The target is thioredoxin from Frankiaceae, a member of a family of small proteins that reduce disulfide bonds. Its binding site consists mostly of loops, presenting a tryptophan, adjacent prolines and exposed backbone, with charged residues at the edges.

Target sequence: MSSTPSPAGVVTAPAGQVVTVTDRSFADLVLDSQVPVLVDFWAEWCPPCRMMAPVLDRIAADYAGRLVVASLNCDEQPQTARTYGVLAMPTFKIFRGGEPVASVVGARSGAAMRKLLDEHL

The starting design is a 93-residue minibinder: SLEEDKREVRKIFDDMKKYLMKKIPDAAAAHTIFGYLFVVVYQEFKKAVREGKSMKEFRESAKRAIKRLRADNPEIFKDLTEELLEELLKIFN

The binder's first helix lies against target W45 and P47, while its second runs from target V105–R108 across L87–M89 to W45 and D75. All structures and binding outcomes here are computed predictions, not measurements. Each step makes mutations in the binder and is compared with the current lead, the best design so far.

The first step is T32->W + F34->M. Binder T32 hydrogen-bonds to target R108 and the backbone of V105, and F34 rests on target P47 and P48. If we introduce the pair, predicted binding is far looser. No reliable bound structure emerges, so the cost could lie in lost hydrogen bonds, added bulk or the missing ring.

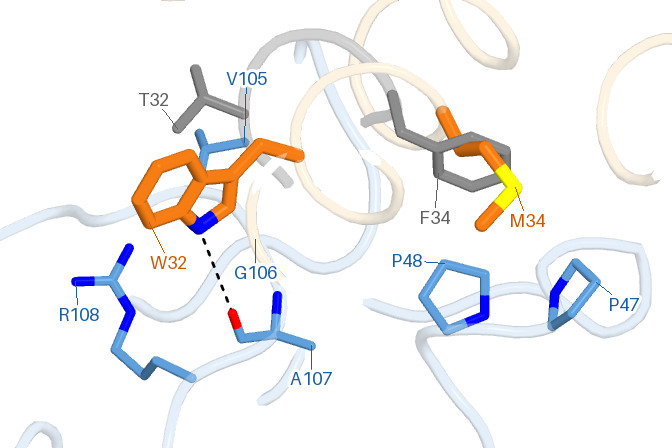
T32->W + F34->M near target P47, P48, V105 and R108, with old side chains gray, new ones orange and target residues blue. In every panel, a dashed line is a polar contact in that particular model; the text counts only contacts that most of the models share.

K6->E + F13->L + Y42->W changes residues that surround target W45; F13 also touches target P47, and Y42 hydrogen-bonds to target D75. Modelled binding is greatly impaired. None of the replacements keeps a steady contact, and binder V9 and F45 also leave the tryptophan, while F34 leaves target P47. The packing around W45 seems to work as a unit.

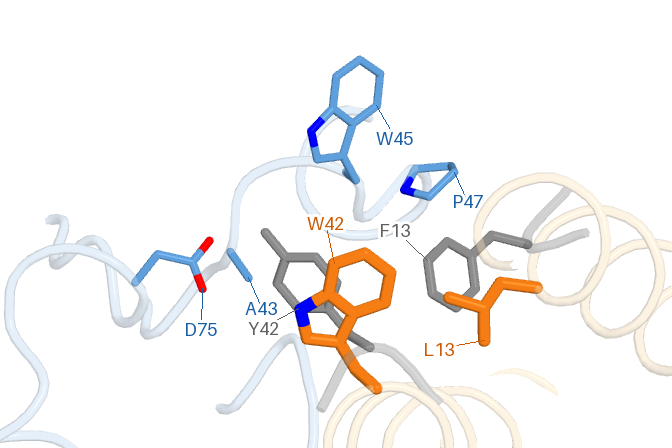
Y42->W and F13->L near target W45, P47 and D75.

In K6->E + V40->A + Y42->A, the same K6 and Y42 are replaced along with V40, which has no lasting target contact. The set renders the binder much less potent in the prediction. Its placement becomes uncertain, plausibly because target W45 loses cover and D75 loses a partner.

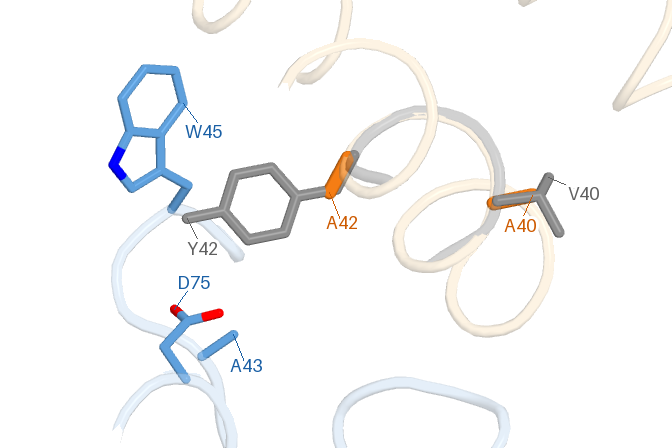
Y42->A and V40->A, overlaid on the current lead's pose, near target W45 and D75.

F34->Y adds a hydroxyl to the ring lying on target P47 and P48. Following this mutation, the modelled complex shows impaired binding. The tyrosine retains only P48, suggesting that the hydroxyl keeps the ring from settling across both prolines.

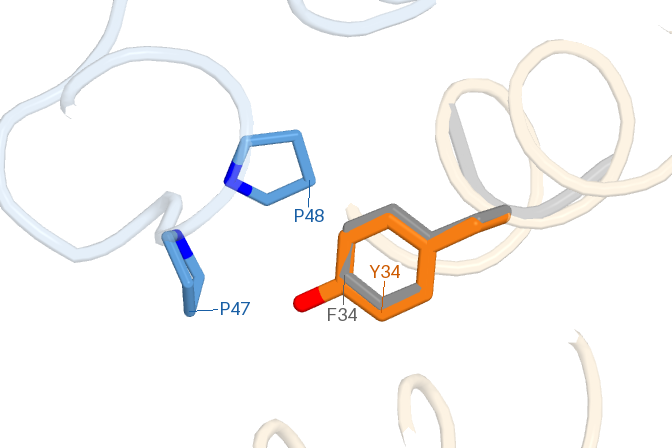
F34->Y beside target P47 and P48.

F38->Y makes the same addition to a ring nestled among target A43, W45, C46 and M89. In this variant, the predicted interaction is greatly weakened. No dependable pose is found. A hydroxyl is costly to bury without a hydrogen-bond partner, and this largely nonpolar spot may offer neither a partner nor room.

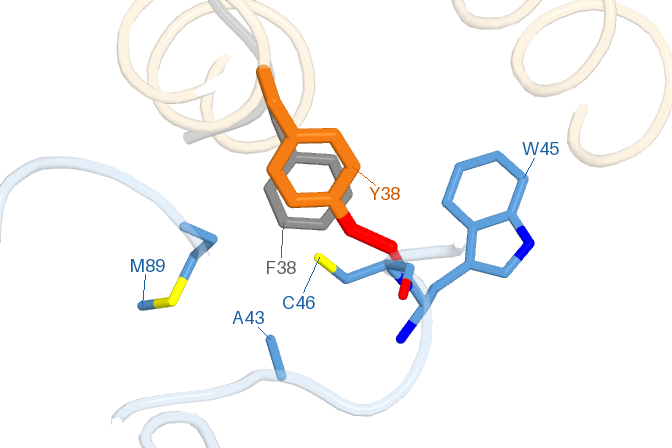
F38->Y among target A43, W45, C46 and M89.

R10->K + F34->M alters an arginine that lies on target W45, near the like-charged target R50, and the ring over the prolines. The pair appears strongly detrimental to computed binding. The binder has no clear placement. Both variants carrying M34 fare badly, which casts suspicion on the flexible methionine, but neither tests it alone.

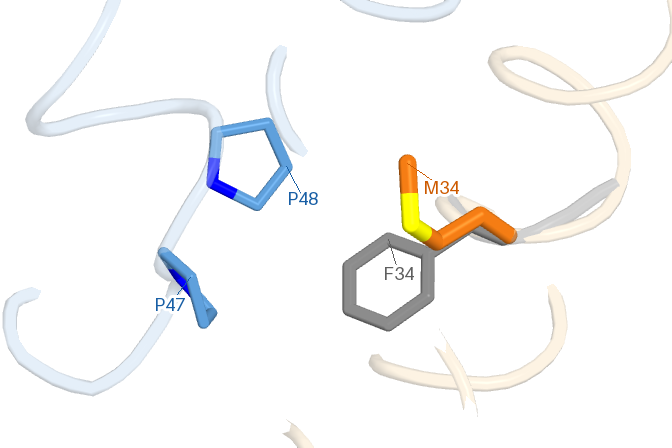
F34->M, overlaid on the current lead's pose, beside target P47 and P48.

F13->H + F38->L + V39->L reaches across the middle of the site: F13 touches target W45 and P47, F38 sits by target C46, and V39 covers target L87–M89. With these introduced, we expect far looser binding. The complex is left undefined, perhaps because this surface needs particular shapes as well as nonpolar character.

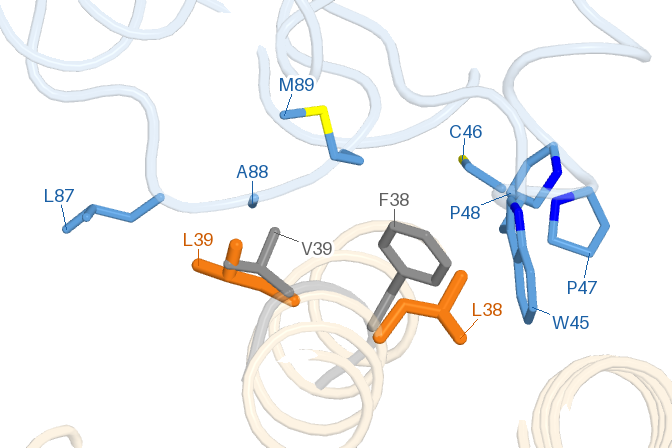
V39->L and F38->L, overlaid on the current lead's pose, near target W45, C46 and L87–M89.

H31->V + Y36->F replaces a histidine lying on target G106 and A107 and a tyrosine lying on target L87, A88 and V105. Predicted binding under this pair is severely impaired. No trustworthy structure is available to explain why. Both mutations remove polar groups, which may matter beside loops with exposed backbone.

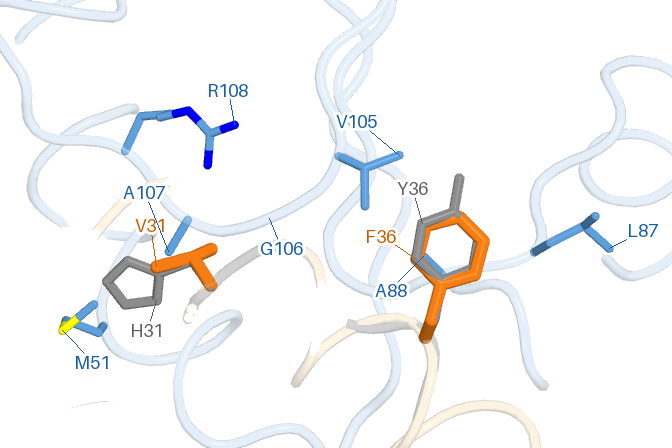
Y36->F and H31->V, overlaid on the current lead's pose, near target L87, A88 and V105–R108.

R10->H replaces the arginine that touches target W45 close to target R50. It renders the binder neither more nor less potent in the prediction, and the current lead stays. Histidine still lies on W45, the like-charge pairing disappears, and binder K17 gains contact with target P48. Any repulsion from R50 is probably a minor burden.

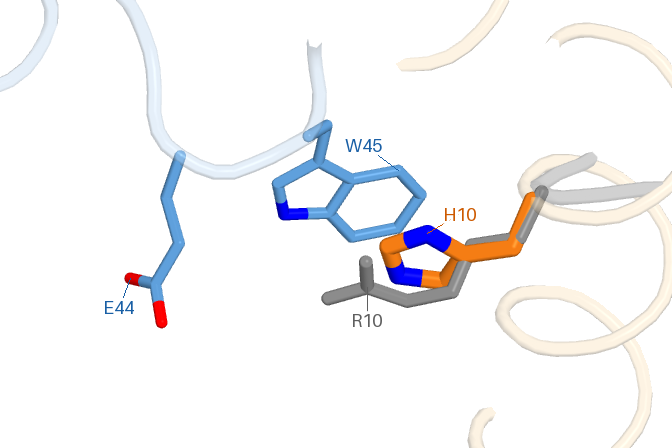
R10->H next to target E44 and W45.

Y42->I + F45->V + K46->M changes two rings that rest on target W45 and a lysine that forms a salt bridge with target D75, also the hydrogen-bond partner of Y42. Following these mutations, the computed complex shows greatly impaired binding. The binder finds no settled position. The replacements cannot pair with the aspartate and offer the tryptophan less surface, and either loss could contribute.

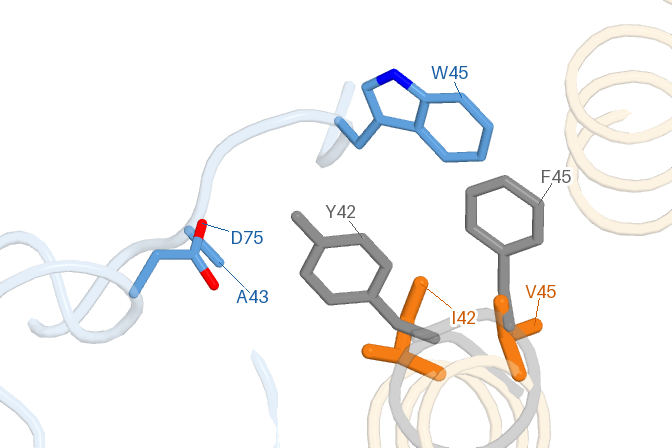
Y42->I and F45->V near target A43, W45 and D75.

Y42->V changes only the tyrosine that spans target W45 and D75. In this variant, the modelled interaction is weakened. Valine makes no lasting contact, although binder A28 now touches target R108 at the far end. A short nonpolar side chain probably cannot reach either of the tyrosine's partners.

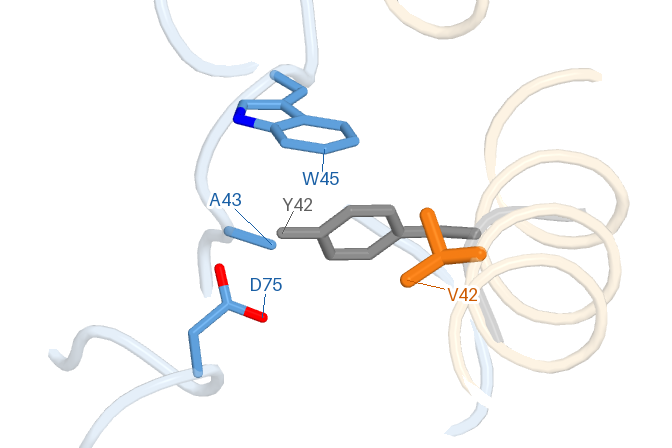
Y42->V near target A43, W45 and D75.

K17->M + F34->Q + F45->L involves a lysine that grazes target P47 and P48, the ring that covers them, and a ring on target W45. The set appears inconsequential for predicted binding and is not kept. M17 now lies on both prolines, while Q34 only brushes P48 and L45 loses steady contact. Cover from the first helix may make up for what the second gives up, so neither ring is indispensable in this combination.

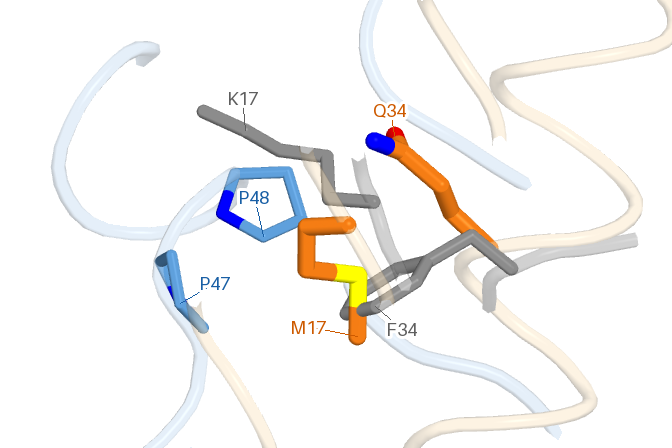
F34->Q and K17->M beside target P47 and P48.

V9->A + A28->E + H31->N acts at both ends of the site. Binder V9 touches target W45, A28 scarcely reaches target R108, and H31 lies on target G106 and A107. If we introduce the three, predicted binding is tighter, and the variant becomes the current lead. E28 forms a salt bridge with R108, and N31 keeps the histidine's packing while adding a hydrogen bond to the A107 backbone. A9 still touches W45, and binder K17 gains contact with target P48. The new polar pairings are the likely reason, though no mutation is tested alone.

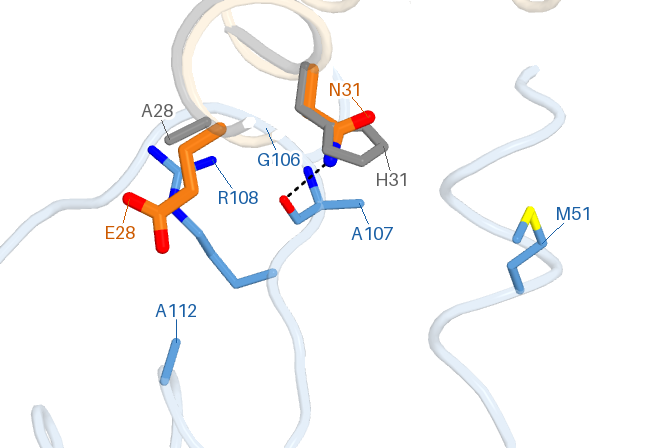
H31->N and A28->E near target G106, A107 and R108.

T32->E replaces the threonine that hydrogen-bonds to target R108 and the V105 backbone. Computed binding under this mutation is preserved, and the current lead keeps its threonine. Glutamate rests on V105 but makes neither hydrogen bond. Those bonds may be worth little, or a negative charge near R108 may offset their loss.

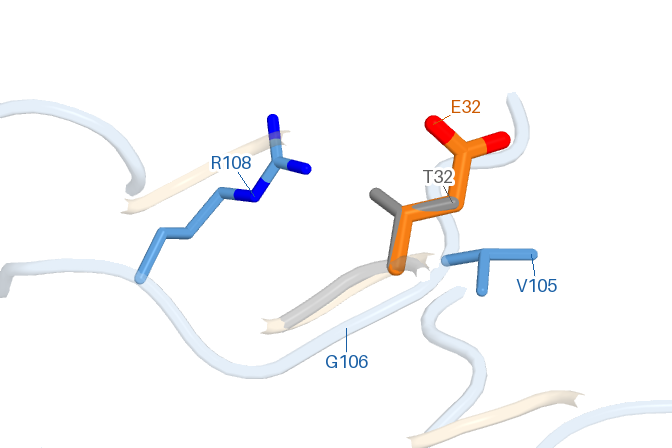
T32->E near target V105, G106 and R108.

F38->M + V39->F + Y42->I alters the ring among target A43, W45, C46 and M89, the valine on target L87–M89, and the tyrosine on target W45 and D75. It renders the binder much less potent in the model. M38 touches target C46, P48 and M89 but no longer A43 or W45, F39 keeps the valine's partners, and I42 retains only W45. Binder F13, K17 and F34 also lose proline contacts, suggesting that reshaping the center disturbs the packing around it.

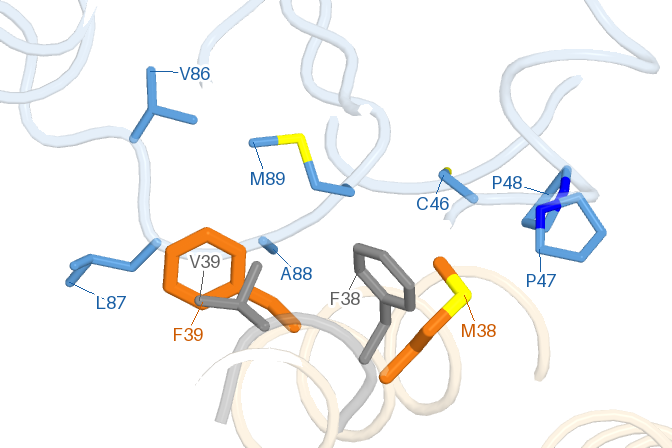
F38->M and V39->F near target C46, P48 and L87–M89.

Y42->K puts a long, positively charged side chain in place of the ring that lies on target W45 and hydrogen-bonds to target D75. Following this mutation, the modelled complex shows improved binding, and K42 joins the current lead. Lysine still lies along W45, forms a salt bridge with D75 and hydrogen-bonds to the backbone of target E44. These gains seem to outweigh the loss of binder F13's contact with target P47 and T32's hydrogen bond to target R108. Unlike valine, lysine offers both reach and a polar tip.

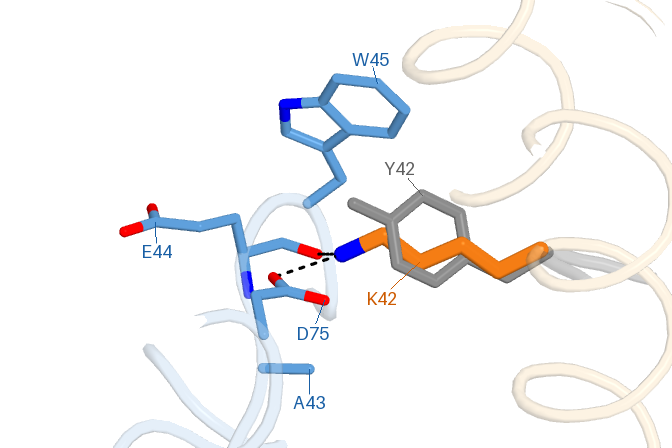
Y42->K near target E44, W45 and D75.

K6->L exchanges a lysine resting on target W45 for a branched nonpolar residue. In this variant, the predicted interaction is weakened, so K6 stays. Leucine still touches the tryptophan, but binder A9 leaves it and F38 leaves target A43. The branched shape may nudge its neighbors out of place.

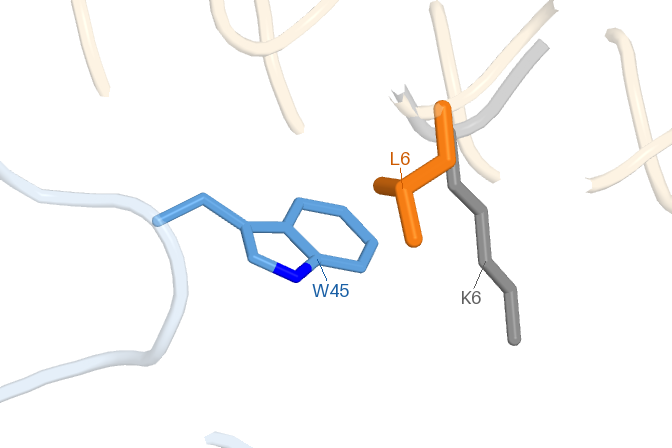
K6->L beside target W45.

K17->H + T32->E changes a lysine now lying on target P47 and P48 and a threonine that still hydrogen-bonds to the backbone of target V105. The pair appears beneficial to computed binding, and both mutations are carried forward. H17 covers the same prolines, and E32 rests on V105 without the hydrogen bond, so these contacts do not readily explain the gain. A flat ring may suit the prolines better than lysine does. T32->E alone makes no difference on an earlier lead, but that changed background leaves the credit uncertain.

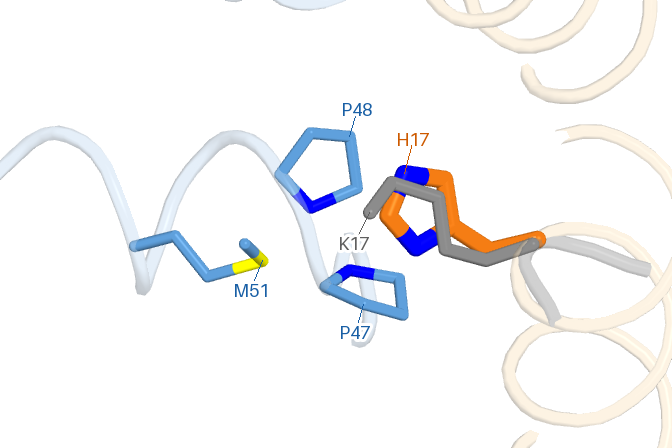
K17->H near target P47, P48 and M51.

This last variant is the best design overall, with far better predicted binding than the start and a confidently modelled interface. It carries V9->A + K17->H + A28->E + H31->N + T32->E + Y42->K, and its unchanged D14 forms a salt bridge with target R50.

Final sequence: SLEEDKREARKIFDDMHKYLMKKIPDAEAANEIFGYLFVVVKQEFKKAVREGKSMKEFRESAKRAIKRLRADNPEIFKDLTEELLEELLKIFN

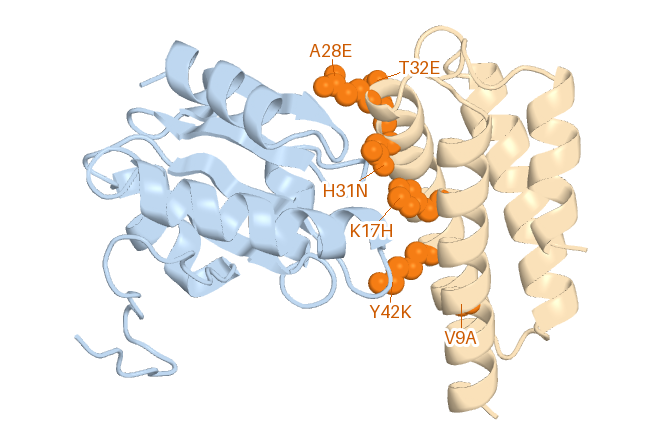
The final complex, with the target pale blue, the binder pale orange and side chains that differ from the start as orange spheres.

For this target, the predictions favor a closely fitted nonpolar center with matched polar groups at its edges. In the center, binder F38 sits among target A43, W45, C46 and M89, Y36 and V39 cover target L87 and A88, and G35 makes a backbone hydrogen bond to target M89. Target W45 is surrounded by binder positions 6, 9, 10, 13, 42 and 45, and the target prolines are covered by rings at 17 and 34. At one edge, the favored designs pair long positive side chains at 42 and 46 with target D75. At the other, they offer an acid at 28 to target R108 and an amide at 31 to the backbone of target A107.

The predictions disfavor a hydroxyl on binder F34 or F38, a short nonpolar residue at 42, leucine at 6, and reshaping 38 and 39 together. They favor keeping the center's shape and giving the target's charges and exposed backbone a partner, over simply making the binder more hydrophobic.